The target is an RNA polymerase sigma factor from Bacillota.

Target sequence: MKDLEEFYNAHYKGLYAYCVTLTRNRADAEDLAAETMYRAIRHADKFRGDCKVGTWLCSIARNLFLTQEKKRRRPPPLPEPPEELFLNSDKEDVKEILLSMNALEEPYRGVFLLRTVGGAEYGEIAKIYQKSESWARVAYHRARLKIIEKMEESRHE

Starting binder: MTEPELREALRILQVAYFTNREDDMREAFEYLGELNMPQTVPPDASLEELRAATRAAIDYLKRRLRQ

Predicted structure:
Amino acid sequence: MKDLEEFYNAHYKGLYAYCVTLTRNRADAEDLAAETMYRAIRHADKFRGDCKVGTWLCSIARNLFLTQEKKRRRPPPLPEPPEELFLNSDKEDVKEILLSMNALEEPYRGVFLLRTVGGAEYGEIAKIYQKSESWARVAYHRARLKIIEKMEESRHE
Amino acid sequence: MTEPELREALRILQVAYFTNREDDMREAFEYLGELNMPQTVPPDASLEELRAATRAAIDYLKRRLRQ
Repeated sequence: MKDLEEFYNAHYKGLYAYCVTLTRNRADAEDLAAETMYRAIRHADKFRGDCKVGTWLCSIARNLFLTQEKKRRRPPPLPEPPEELFLNSDKEDVKEILLSMNALEEPYRGVFLLRTVGGAEYGEIAKIYQKSESWARVAYHRARLKIIEKMEESRHE
Repeated sequence: MTEPELREALRILQVAYFTNREDDMREAFEYLGELNMPQTVPPDASLEELRAATRAAIDYLKRRLRQ
């Protein structure tokens, strides 16, 4: 019993933050995070330890989200980011980055989220996308450059 | 330094700070060195020191861009 409570307390906040950025809706994020935690707990013996627990959780959440995505209409604007998402970050900077990130096409949006919010290493991202580690490094680099570009576009002065 | 260069440096630092990854923040400071920016980080800086340096650089660039 103690392991379940410790597991939840250690990982829920990070998972929820990832789910918020993924679903762009707090209620949907709560549902996704809860389902993800449930599945992770039921399948804890399948966790091989070849990645961080947080990364594993994000991969489960992403797979669940993609399964559900086909019924989604246009996503709503991103809600106020949870404070847990980015400690000590300027709130306006976080909003600007998240808006720019949400304008990215796949795979750049997904790679950026996994690397940053999900805490994934490049090898883990490569496995998720069924690509090489080199591909993941390049995709993340390009995602960052595209975010910077979009941040300047949104200024439009 | 030109205003576009200052703004680009600011954005790179802002994204690196957001990611909270040591390698991203170190890459950002390497880029600042290429722009001849005086801000540096020790090679053995801890994550906390790196975050503090990045925050300070962001604040400095925001002040410069306000002028």

All structures and binding effects described here are computed predictions, not laboratory measurements.

The first step pairs D24A with R51M. The binder's Asp24, on helix 2, hydrogen-bonds to the target's Tyr140 and forms a salt bridge with its Arg144, while Arg51, on helix 3, only grazes a target loop. The modeled complex suggests that the pair greatly loosens binding. No reliable binding pose emerges, so there are no new contacts to read. Losing the aspartate's bonds is a plausible cause, though either mutation could contribute. The starting design remains the running best.

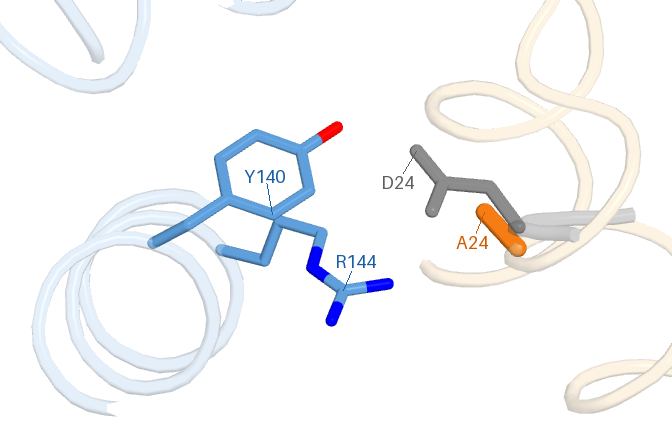
D24A beside target Tyr140 and Arg144, with the variant overlaid on the earlier pose, the old side chain in gray, the new one in orange and target residues in blue. Dashes in these pictures mark polar contacts in a single prediction; only those that persist from model to model count as bonds in the text.

Next comes T19Q on binder helix 1, where threonine rests against the target's Phe112 and Thr116. The predicted outcome is a loss of binding, and the mutation is dropped. Glutamine keeps Thr116 and gains a hydrogen bond to target Tyr140, but leaves Phe112. A compact side chain probably fits against that ring better than a long polar one.

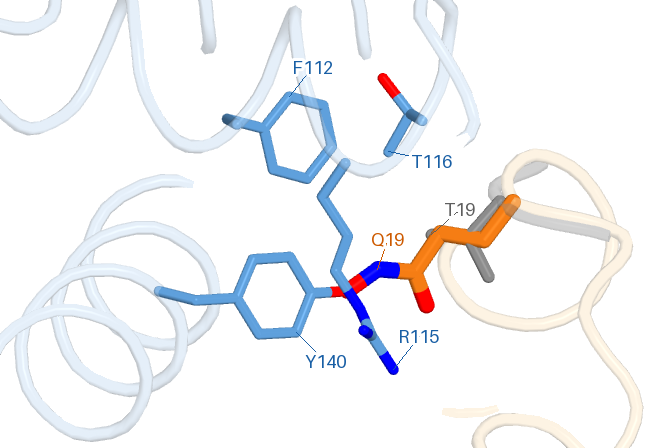
T19Q among target Phe112, Thr116 and Tyr140.

Step three combines R7E and E27M. The binder's Arg7 pairs with target Glu152 while lying against the like-charged Arg155, and its Glu27 pairs with target Arg144. The model expects binding to fall sharply, so neither is kept. Glu7 now bridges to Arg155, but Met27 has no lasting contact. Giving up an acid beside Arg144 may be the greater cost, although this step cannot separate the two.

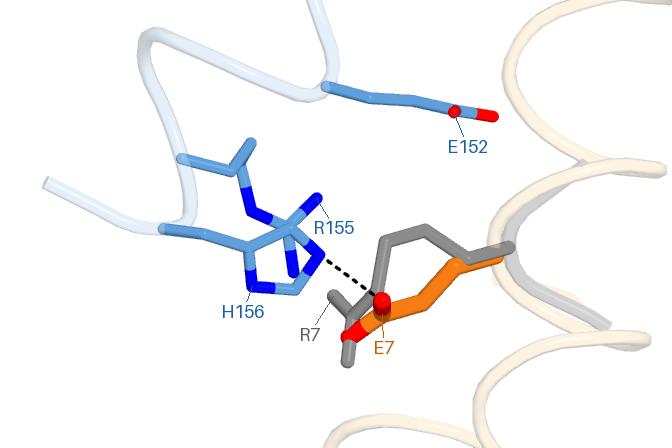
R7E near target Glu152 and Arg155.

Q14R replaces a helix 1 glutamine that hydrogen-bonds to the target's Asp93. Of the running best and this variant, neither is predicted to be the better binder, and Gln14 stays. The arginine forms salt bridges with target Asp93 and Glu96, but the binder's Arg11 loses its bridge to Glu96, and its Arg7 loses Glu152. The gains and losses seem to cancel.

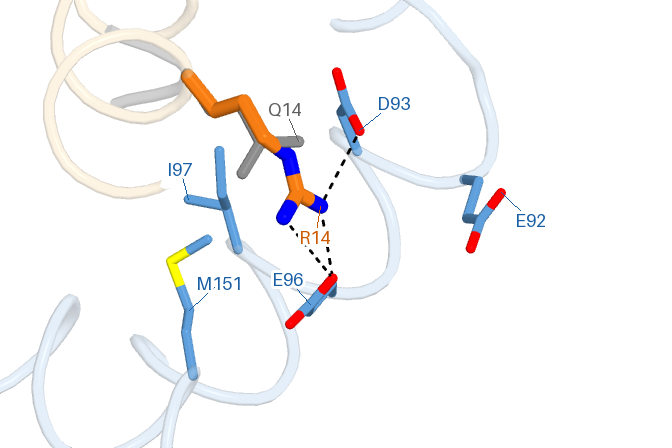
Q14R near target Asp93 and Glu96.

Step five brings R11W and I58V. The binder's Arg11 lies across target Ile148 and Met151 and pairs with Glu96 and Glu152, whereas Ile58, on binder helix 3, has no regular partner. Swap in both and the design ends up a much weaker binder in the prediction, so they are discarded. Trp11 touches Ile148, Met151 and Glu152 but cannot form salt bridges, and binder Arg7 also loses Glu152. Lost charge, added bulk or the change in helix 3 could each play a part.

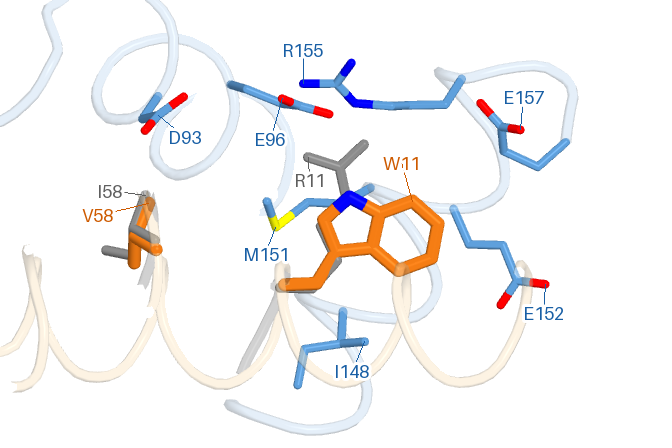
R11W and I58V, with target Asp93, Glu96, Ile148, Met151 and Glu152.

R7E returns, now with V15M. Binder Arg7 sits by target Glu152 and Arg155, and Val15 nestles against the target's Ile97, Phe112 and Arg144. The modeled complex suggests that binding does not really change, and the running best stands. Met15 reaches further, to target Ile147 and Ile148, while Glu7 only brushes Arg155 and binder Phe18 slips off Phe112. Either both mutations are tolerated, which would implicate E27M in step three, or the methionine offsets a cost of R7E.

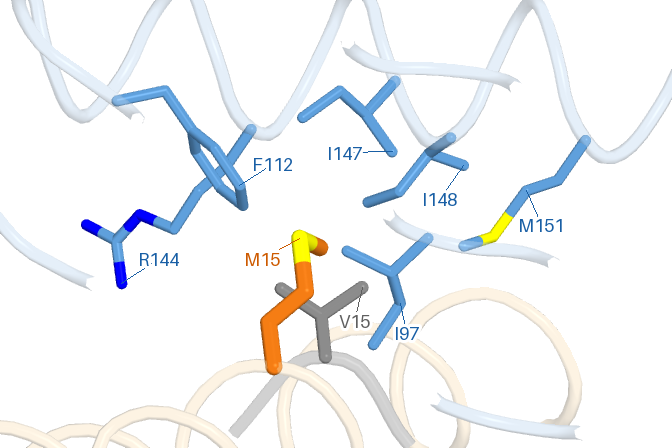
V15M among target Ile97, Phe112, Arg144, Ile147 and Ile148.

Step seven tries I58V alone, at a position with no consistent hold on the target. The computed outcome is no real change in binding, and Ile58 is retained. Valine just skims the target's Asp93. This points to the tryptophan as the likely problem in step five.

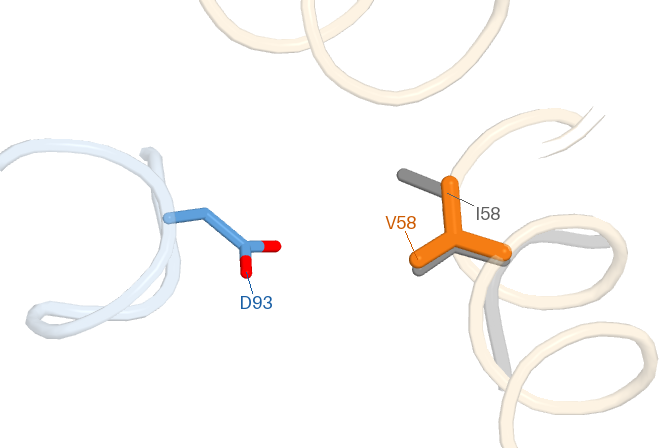
I58V beside target Asp93.

R11Y again removes the binder arginine that bridges to target Glu96 and Glu152 and leans on Ile148 and Met151. The model expects binding to hold, which leaves the running best in place. Tyrosine touches the same residues as tryptophan did and gives up the same salt bridges, so those bridges appear dispensable. The contacts do not explain why the two rings fare differently, though tryptophan may simply be too large.

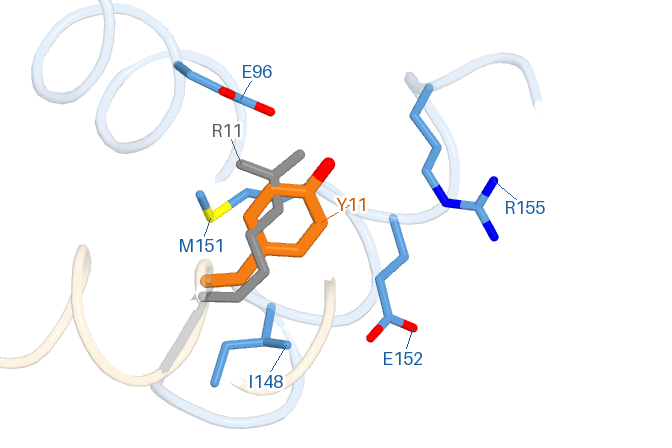
R11Y with target Glu96, Ile148, Met151 and Glu152.

R21H changes the loop after binder helix 1. Arg21 forms a salt bridge with target Glu121, but also lies against Arg115 and near Lys52, both positive like itself. Of the two designs, the better predicted binder is the variant, which becomes the running best. His21 hydrogen-bonds to both the side chain and the backbone of Arg115. A mostly neutral ring likely relieves the repulsion, and together with those bonds this seems to outweigh the lost salt bridges, including one from binder Asp23 to Arg115.

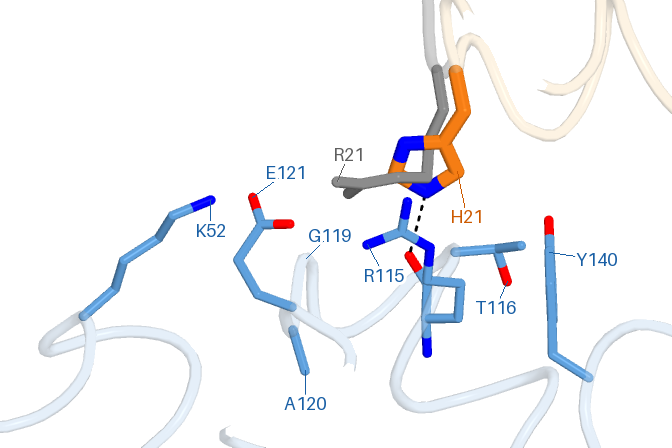
R21H near target Lys52, Arg115 and Glu121.

With His21 in place, T19F revisits the threonine that sits against target Phe112 and Thr116. Upon this mutation, the complex is predicted to form far less readily, so Thr19 stays. The model finds no dependable placement for the variant. Since polar glutamine and nonpolar phenylalanine both do worse here, limited room is the likeliest explanation.

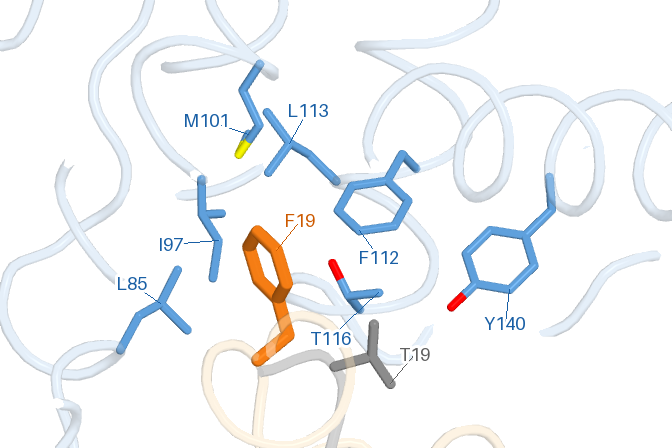
T19F among target Ile97, Phe112, Thr116 and Tyr140.

Step eleven joins Y17L and N20G. The binder's Tyr17 lies along the target loop at Asn88 and Ser89, and its Asn20, in the loop after helix 1, makes no persistent contact. Swap these in and the design is expected to bind more strongly, so both join the running best. Leu17 touches only Asn88, Gly20 has no partner, and binder Lys62 loses its bridge to target Asp90. These contacts do not account for the gain. Glycine may ease the turn between helices, but neither mutation can be credited alone.

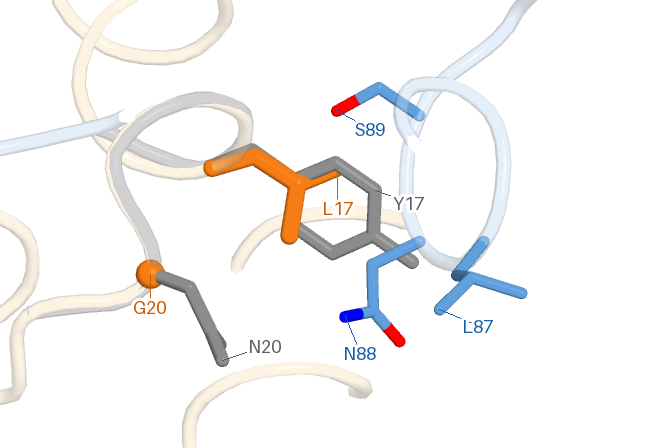
Y17L and N20G, with target Leu87, Asn88 and Ser89.

E22A and D23E alter the start of binder helix 2, where neither residue now engages the target. The modeled complex suggests that binding is essentially unchanged, and the pair is set aside. Ala22 remains out of contact, while the longer Glu23 forms a salt bridge with target Arg115 and a hydrogen bond with Tyr122. Such polar bonds may barely repay the cost of shedding water and pinning down a flexible side chain.

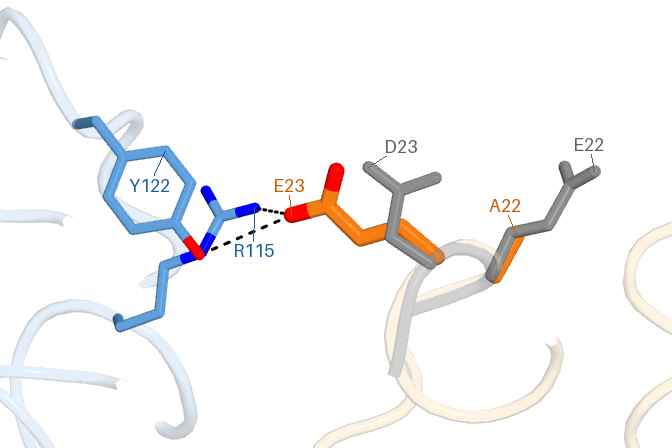
E22A and D23E, with target Arg115 and Tyr122.

R55Y replaces an arginine on binder helix 3 that has no stable contact with the target. The predicted outcome is no real change in binding, and the running best keeps Arg55. Tyrosine hydrogen-bonds to target Asp90, and binder Lys62 regains its bridge to that residue. Extra contacts on this target loop appear to be worth little.

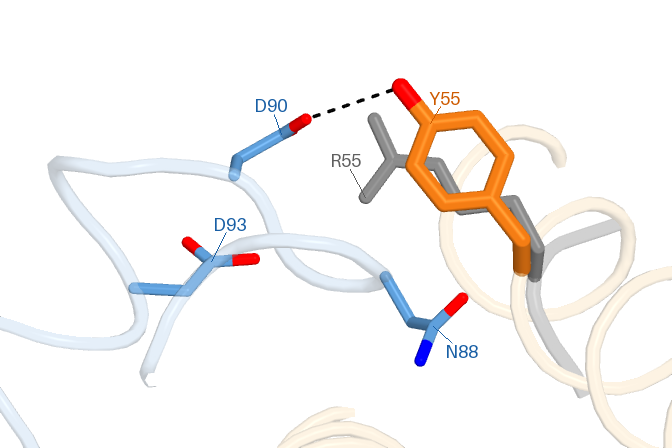
R55Y near target Asn88, Asp90 and Asp93.

Step fourteen makes L17N and F18R on binder helix 1. Leu17 touches target Asn88, and Phe18 sits in a hydrophobic patch formed by the target's Val94, Ile97 and Phe112. The model expects binding to fall steeply, and both are dropped. No trustworthy pose is found. Putting a charge where a ring covered a greasy surface is the likely cause, although L17N may add to it.

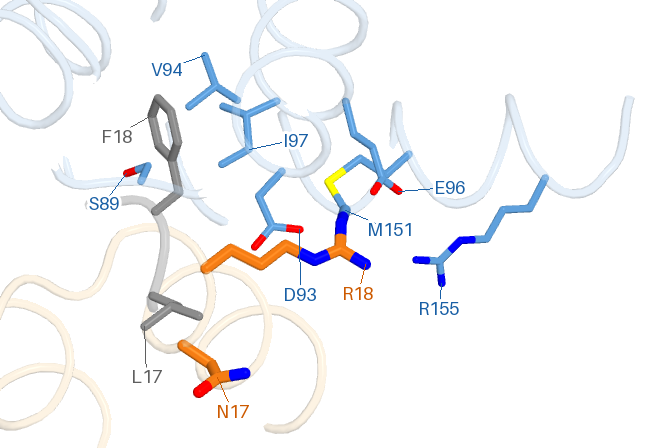
L17N and F18R, with target Ser89, Asp93, Val94 and Ile97.

D23E now comes alone, replacing a binder aspartate that stays clear of the target in the running best. Neither design is predicted to bind better than the other, so Asp23 remains. Glu23 again reaches target Arg115 and Tyr122, which suggests that E22A was not masking a benefit in step twelve.

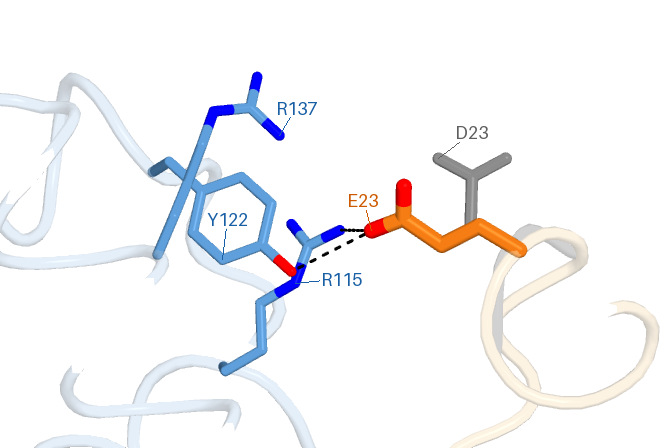
D23E near target Arg115, Tyr122 and Arg137.

D24N changes the binder aspartate that hydrogen-bonds to target Tyr140 and pairs with Arg144. Upon this mutation, the modeled complex forms less readily, and Asp24 is kept. Asparagine preserves the hydrogen bond and still touches Arg144, but the salt bridge is gone, and binder Ile12 loses contact with target Ile148. Because the two side chains are so alike in shape, the charge is probably what matters, which also fits the first step.

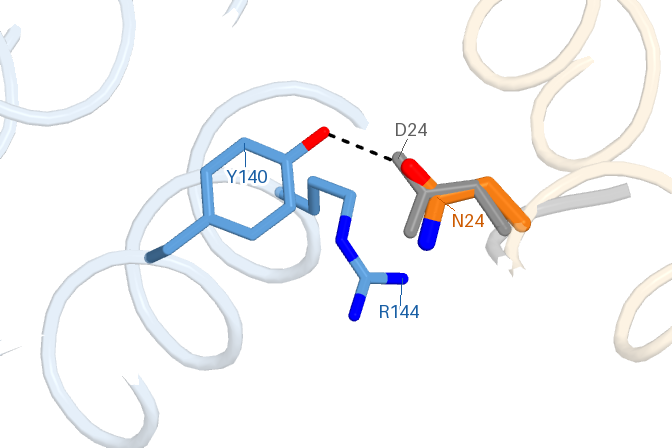
D24N beside target Tyr140 and Arg144.

The best design overall carries Y17L, N20G and R21H. It is predicted to bind far better than the starting design, with a confidently modeled interface.

Final binder: MTEPELREALRILQVALFTGHEDDMREAFEYLGELNMPQTVPPDASLEELRAATRAAIDYLKRRLRQ

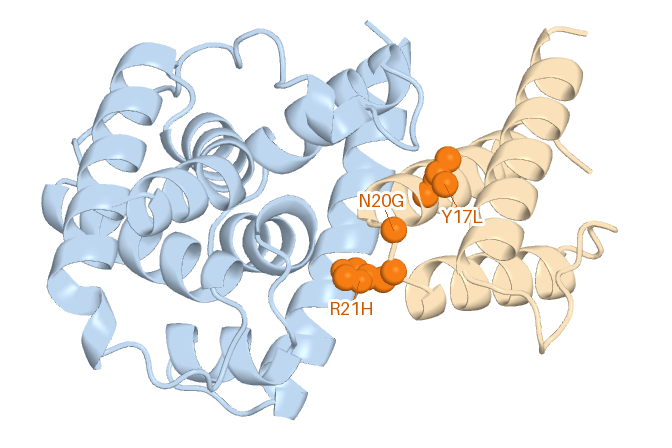
The final complex, with the target in pale blue, the binder in pale orange and the side chains that differ from the start as orange spheres.

For this target, the predictions favor a binder whose first helix covers the hydrophobic surface: Phe18 against target Val94, Ile97 and Phe112, Val15 against Ile97, and Ile12 against Ile148. Binder position 19 does best with the compact threonine, and position 11 accepts arginine or tyrosine over target Ile148 and Met151. The target's Arg144 favors a negative charge at binder position 24, and possibly at 27, while its Arg115 is better matched by a hydrogen-bonding histidine at 21 than by another arginine. Leu17 and Gly20 in the binder are favored as a pair.

The predictions argue against enlarging position 19 or neutralizing Asp24, and probably against tryptophan at 11 or a charge at 18. Extra polar contacts from binder positions 14, 23 and 55 are tolerated but bring no expected gain in binding.